The target was a phage tail assembly protein: MEFKTKSGKKVVFKDVSIDEKDMLLDSTEYTYKEDGKTIDSLVMANSTITKWIRTGLDGDTSDEFLKTLSMGDRTDIFLALQEYILVGEEKASK

The starting binder was a 113-residue nanobody: DVQLQASGGGSVQAGGSLRLSCVASQNPFNGYLSGWYRQVPGSQRERVALILGNISSVAGSVEGRFTISRDNAKNSIYLQMNNLKPEDSAVYYCRALVGGVYWGQGTQVTVSS

Folding the sequences together gives this model.
């Protein structure tokens, strides 16, 4: 899927494998409510954002490319990847 | 399960402003991806804005005009819509991704030239 950030950077989202998705979810730090299942908050670290971007983009994910992305670009890509990867699972699981 | 209620739509002249609100029965907006989408008849819903924790983004077509925000004390997210254009006319929906996809009812925004 093609995606364009608000600054005009163009990237392509790949369909991640089930192993890649599991790795992304396992590496993302959450706190949970008393039920142990409902997310209370998400600990957003820059390394987590980078990991989602490197895993979720098709094509160039080198450090050289990522350095061209502003924090706003990385935020745009990260949030859109969250939607693409997680909503895609919802459709597949029905 | 989460219930979402969107409000704040209406009719406005081009260049005007509106603020949409989405209140949730249980606040999902801190830990779960949420946002605003819009739909015109004959088209699929399109992403307008996303929010997760303290980070957010808006679609390029509304950059500099729309802002998404969250108020945890009111269990709400908002879409501030400035410098509205006729092409922004649509039904607007809020959404939360809480183990499943939950949509609010739509609120109509109509921008006349």
């Amino acid at each position: 899927m093609e995606f364009k950030t608000k600054s005009g950077k163009k990237v392509v989202f790949k369909d991640v494998s089930i192993d890649e998705k599991d790795m992304l979810l396992d590496s993302t730090e959450y706190t949970y409510k008393e039920d142990g299942k409902t997310i209370d908050s998400l600990v957003m670290a820059n390394s987590t954002i980078t990991k989602w971007i490197r895993t979720g983009l098709d094509g160039d994910t080198s450090d050289e490319f990522l350095k061209t992305l502003s924090m706003g670009d990385r935020t745009d890509i990260f949030l859109a990847l969250q939607e693409y990867i997680l909503v895609g699972e919802e459709k597949a699981s029905k | 399960d989460v219930q979402l209620q969107a409000s704040g739509g209406g009719s406005v002249q081009a260049g005007g402003s509106l603020r949409l609100s989405c209140v949730a029965s249980q606040n999902p907006f801190n830990g779960y991806l949420s946002g605003w989408y819009r739909q015109v008849p004959g088209s699929q819903r399109e992403r307008v804005a996303l929010i997760l924790g303290n980070i957010s983004s808006v679609a390029g077509s509304v950059e500099g005009r729309f802002t998404i925000s969250r108020d945890n004390a009111k269990n709400s997210i908002y879409l501030q819509m400035n410098n509205l254009k006729p092409e922004d006319s649509a039904v607007y929906y809020c959404r939360a991704l809480v183990g499943g996809v939950y949509w609010g009812q739509g609120t109509q925004v109509t921008v006349s030239s």

The site combined a largely hydrophobic helical surface, including target Phe78, Leu79, Leu86 and Val87, with a loop running from Ile39 to Met44. Target Lys6, Asp76 and Glu83 supplied charges. Numbering is sequential along each chain rather than by an antibody scheme. All structures and binding effects here were computed, not measured in a laboratory.

Round 1 tried Arg95His in CDR3, where arginine formed a salt bridge with target Glu83. Judged against the incumbent, then the starting design, the substitution was predicted to confer greatly diminished binding. The variant could not be placed reliably on the target, but a shorter, mostly neutral histidine would probably partner the glutamate poorly.

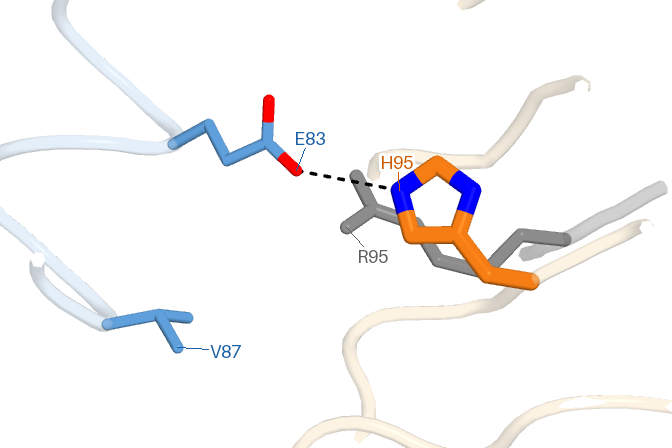
Arg95His with target Glu83 and Val87, showing the old side chain in gray, the new in orange and target residues in blue. Only one of the repeated predictions is pictured each time, with dashes for its possible hydrogen bonds; some don't hold up in repeat predictions, and the text doesn't count them.

Round 2 made Asn27Ile in CDR1, where asparagine only grazed target Lys33. The prediction was that, if tested, it should come out far behind the incumbent. No dependable bound arrangement emerged, and so faint an original contact did not explain the loss.

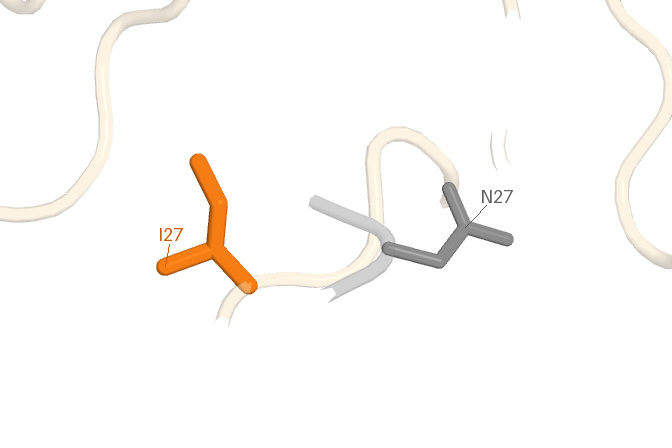
Asn27Ile laid onto the earlier design's pose, with no target residue close enough to draw.

Round 3 tried Asn27Trp/Gly31Thr, replacing the same asparagine and a CDR1 glycine that brushed target residues Ile39 to Leu42. The variant's affinity was estimated to be lower than the incumbent's. Trp27 found no steady partner, while Thr31 packed against target Ile39 and binder Tyr32 lost its hold on that residue. This disturbance may have outweighed new polar contacts with target Lys6 and Asp76, though neither substitution could be blamed alone.

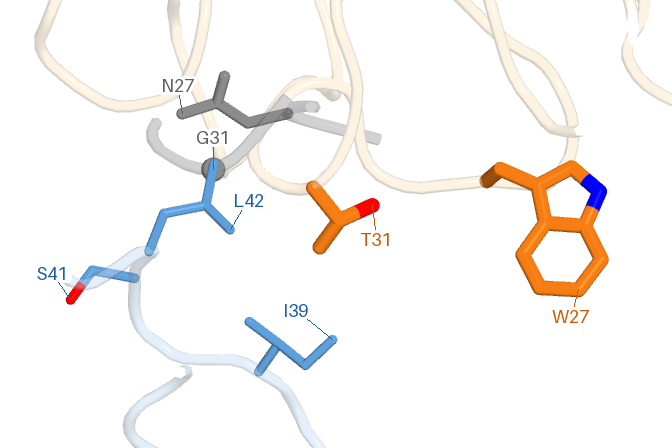
Asn27Trp/Gly31Thr with target Ile39, Ser41 and Leu42.

Round 4 tested Leu33Met in CDR1, where leucine rested against target Gln82 and Glu83. My read of the prediction: probably a loss in affinity. The modelled complex was too uncertain to supply contacts, though branched leucine may have fitted better than flexible methionine.

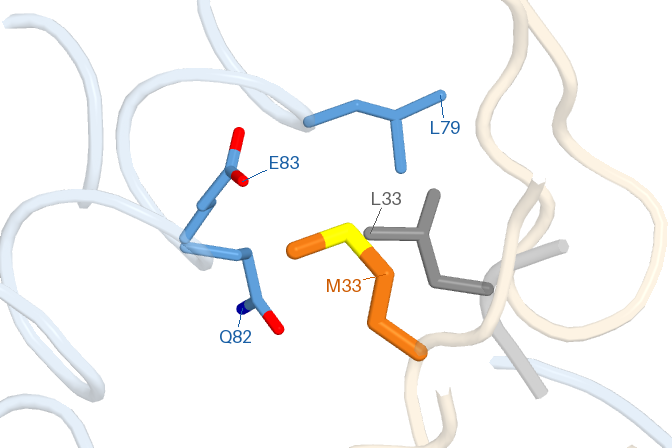
Leu33Met with target Leu79, Gln82 and Glu83.

Round 5 introduced Asn30Val in CDR1, where asparagine hydrogen-bonded to the backbone of target Asp40. Judged against the incumbent, it conferred improved binding in the model and was carried forward. Val30 packed against target Ile39 and Ser41, while binder Asn54 gained contact with target Val43 and hydrogen bonds to the backbone of Leu42 and Met44. Binder Tyr32 and Leu52 gave up some contacts. A small nonpolar side chain probably suited the surface around target Ile39 better than an amide.

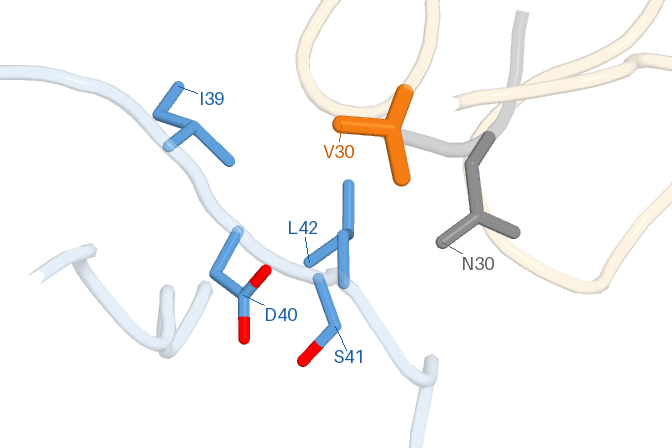
Asn30Val with target Ile39, Asp40, Ser41 and Leu42.

Round 6 made Leu97Ile/Val101Glu in CDR3, where both old residues touched target Val87 and the leucine also reached Leu86. If tested, the pair was expected to come out ahead, and it became the incumbent. Ile97 lay against target Leu86, while Glu101 had no steady contact. Isoleucine may have fitted the helix well while glutamate favored solvent, but the contacts did not explain the gain or separate the contributions.

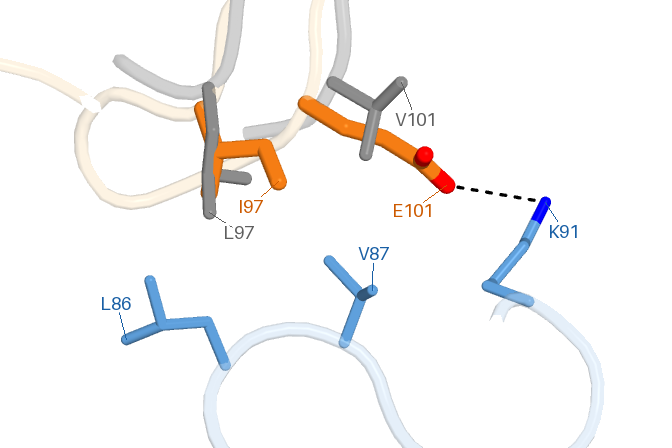
Leu97Ile/Val101Glu with target Leu86, Val87 and Lys91.

Round 7 tried Leu52Met/Asn54Leu in CDR2. Leu52 had packed against target Leu42, Phe78 and Gln82, and Asn54 had engaged the target loop from Leu42 to Met44. The variant's affinity was estimated to be far below the incumbent's. Met52 no longer reached target Phe78, Leu54 made no lasting contact, and binder Tyr32 left target Ile39. Poorer packing at 52, a nonpolar residue at 54, or both could have been responsible.

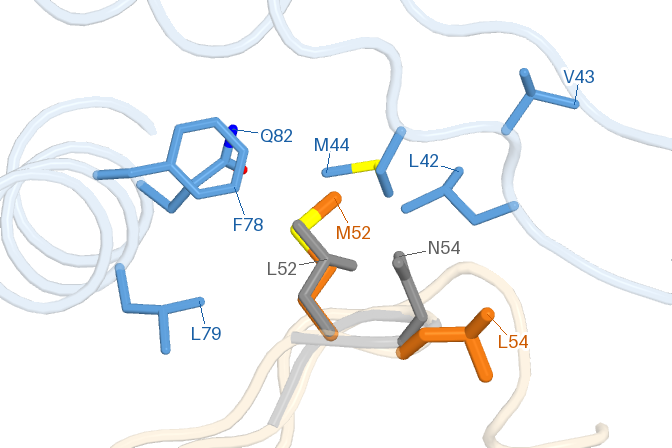
Leu52Met/Asn54Leu with target Leu42, Val43, Met44, Phe78 and Gln82.

Round 8 tested Gly31His/Glu101Lys. The glycine's backbone had hydrogen-bonded to target Tyr30, while the glutamate had no regular partner. My read of the prediction: probably a large loss in affinity. His31 packed against target Ile39 as binder Val30 and Tyr32 lost that contact, and Lys101 merely skimmed target Glu90 and Ser93. As in round 3, a side chain at 31 may have displaced its neighbors, although the charge reversal could also have mattered.

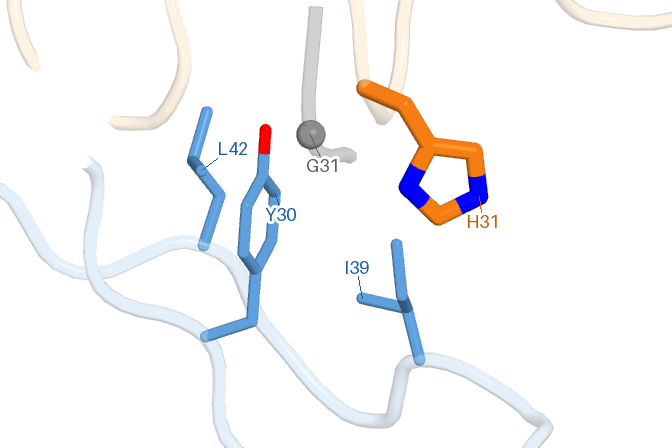
Gly31His with target Tyr30, Ile39 and Leu42.

Round 9 made Asn54Asp, replacing the residue that touched target Val43 and bonded to the backbone of Leu42 and Met44. Judged against the incumbent, it conferred essentially no change in predicted binding, and asparagine stayed. Yet Asp54 held none of those contacts steadily. They were apparently dispensable, so their loss alone was a weak explanation for round 7.

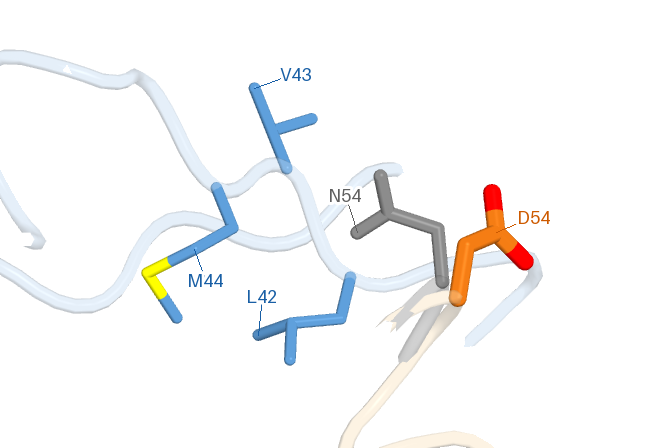
Asn54Asp with target Leu42, Val43 and Met44.

Round 10 tried Val58Tyr in CDR2, where the valine's backbone hydrogen-bonded to target Lys6. If tested, it was expected to fall behind the incumbent. That bond survived, and binder Leu52 gained contact with target Leu79, but binder Asn54 let go of the target loop. Given round 9, that release was unlikely to be the whole cause, and the bulky ring may have shifted CDR2 unfavorably.

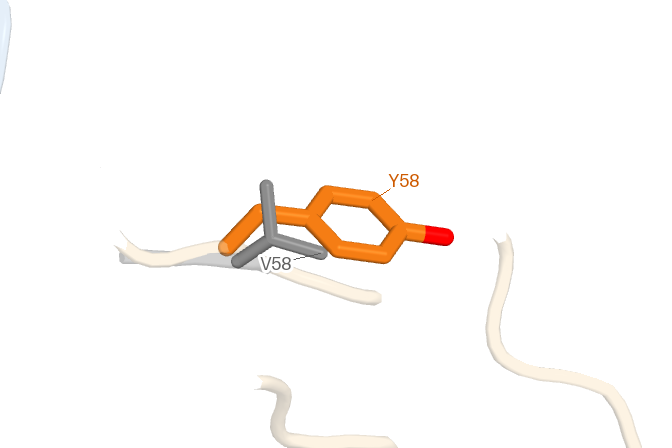
Val58Tyr, with no target residue near enough to draw.

Round 11 tested Ile55Leu in CDR2, where isoleucine sat among target Met44, Ile49, Thr75 and Leu79. The variant's affinity was estimated to be higher than the incumbent's, and the substitution was kept. Leu55 exchanged target Thr75 for Phe78 while retaining the other partners, and binder Leu52 picked up target Leu79. Since the two side chains are isomers, the likely benefit was shape: branching farther from the backbone seemed to suit this hydrophobic patch.

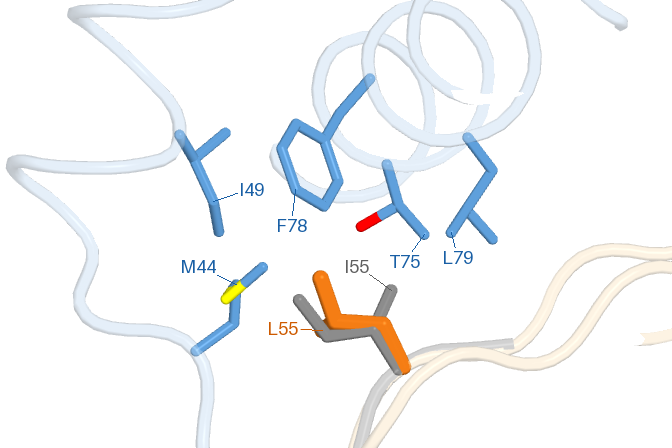
Ile55Leu with target Met44, Ile49, Thr75, Phe78 and Leu79.

Round 12 introduced Gly53Arg in CDR2, where glycine lightly touched target Leu42. My read of the prediction: probably a large drop in affinity. Arg53 bonded to the backbone of target Glu29 and lay against Tyr30, Leu42 and Met44. However, binder Val30, Gly31 and Leu33 lost contact with target Ile39, Tyr30 and Leu86, respectively. Making room for arginine probably unseated CDR1, costing more than the new contacts repaid.

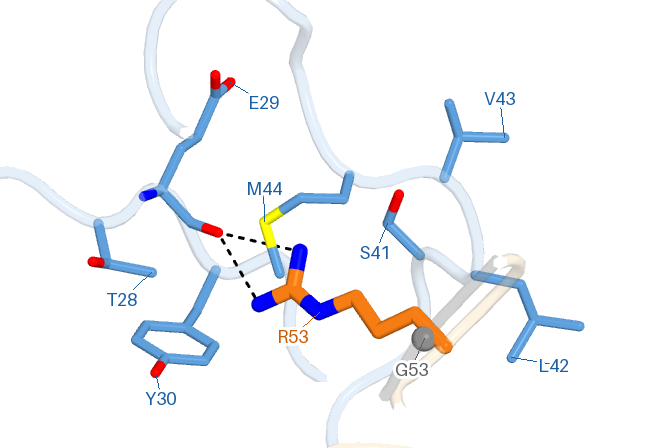
Gly53Arg with target Glu29, Tyr30, Leu42 and Met44.

Round 13 made Ser57Tyr in CDR2, where serine hydrogen-bonded to target Lys6 and Asp76. Judged against the incumbent, it conferred much weaker predicted binding. Tyr57 instead packed against target Asp76 and Leu79, while binder Leu33 and Asn54 lost contacts. Tyrosine also carries a hydroxyl, but probably held it too far out to reproduce serine's bonds.

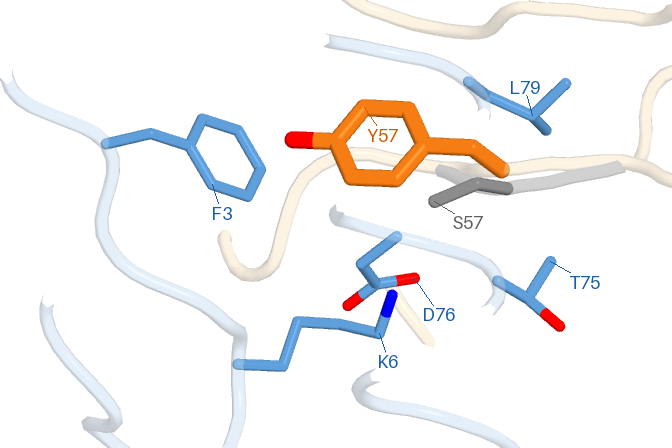
Ser57Tyr with target Phe3, Lys6, Thr75, Asp76 and Leu79.

Round 14 tried Arg95Phe, again replacing the salt-bridge partner of target Glu83. If tested, it was expected to trail the incumbent. Phe95 only grazed target Val87, although binder Arg47 gained packing against target Glu83. Together with the histidine result, this suggested that position 95 needed a long, positively charged side chain.

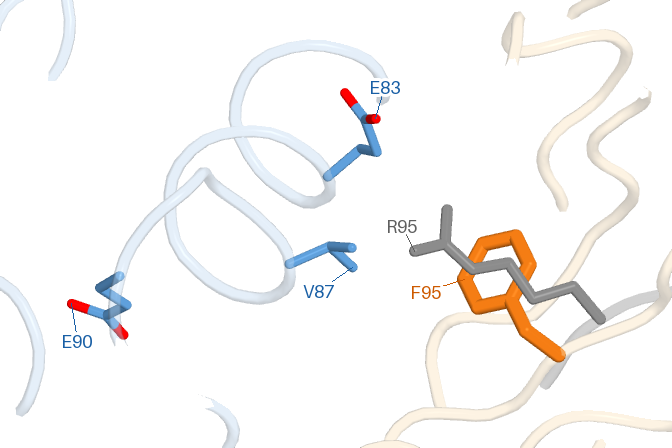
Arg95Phe with target Glu83, Val87 and Glu90.

Round 15 tested Leu52Ile/Asn54Ile. Leu52 had contacted target Leu42, Phe78, Leu79 and Gln82, and Asn54 had lain along target Leu42 to Met44. The variant's affinity was estimated to be far lower than the incumbent's. Ile52 kept only target Leu42 and Leu79, Ile54 had no stable partner, and binder Leu33 and Leu55 lost some helix packing. The echo of round 7 suggested that reaching target Phe78 mattered, but both rounds also made position 54 hydrophobic.

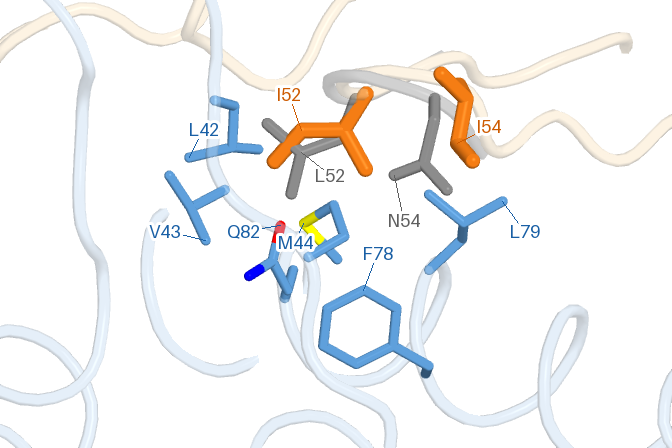
Leu52Ile/Asn54Ile with target Leu42, Val43, Met44, Phe78, Leu79 and Gln82.

Round 16 made Tyr32Val/Val58Trp, where tyrosine leaned on target Ile39 and valine's backbone bonded to target Lys6. My read of the prediction: probably a loss in affinity. Val32 made no steady contact. Trp58 kept the bond and added packing against target Lys6, but binder Gly31 and Ser57 lost their hydrogen bonds to the target. Either shortening residue 32 or enlarging residue 58 could have accounted for the decline.

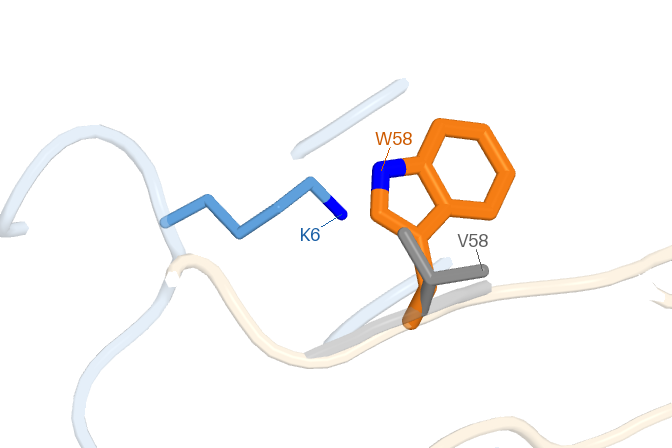
Val58Trp with target Lys6.

The best design overall came from round 11 and carried Asn30Val/Ile55Leu/Leu97Ile/Val101Glu. It was predicted to bind far better than the starting nanobody, through a confidently modelled interface.

Its sequence was: DVQLQASGGGSVQAGGSLRLSCVASQNPFVGYLSGWYRQVPGSQRERVALILGNLSSVAGSVEGRFTISRDNAKNSIYLQMNNLKPEDSAVYYCRAIVGGEYWGQGTQVTVSS

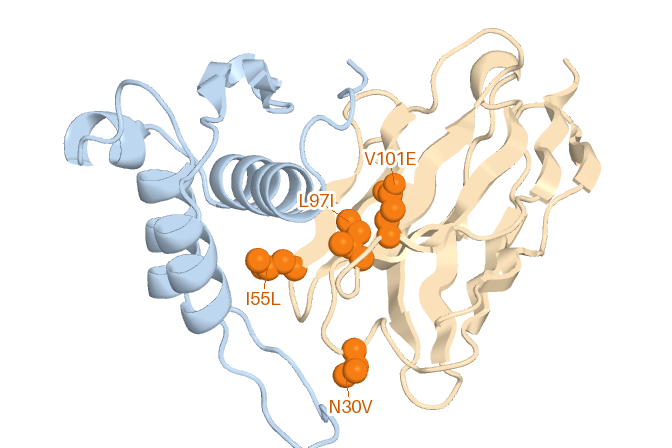
The final complex, with the target pale blue, the binder pale orange and side chains that differ from the start as orange spheres.

For this target, the predictions favored closely fitted hydrophobic side chains. Binder Val30 and Tyr32 covered target Ile39, while binder Leu52 and Leu55 met the patch around target Phe78 and Leu79. Binder Leu33 and Ile97 lay near target Leu86, though Ile97 was introduced only together with Glu101. Among polar residues, the predictions favored binder Arg95 opposite target Glu83, which framework Tyr37 and Arg47 also engaged, and a small binder Ser57 bonding to target Lys6 and Asp76. Binder position 54 accepted asparagine or aspartate.

The predictions disfavored losing the binder's charge at 95, placing methionine at 33 or isoleucine at 27, and adding bulk at 53, 57 or 58. Paired substitutions argued, less directly, for keeping glycine at 31 and avoiding hydrophobic residues at 54.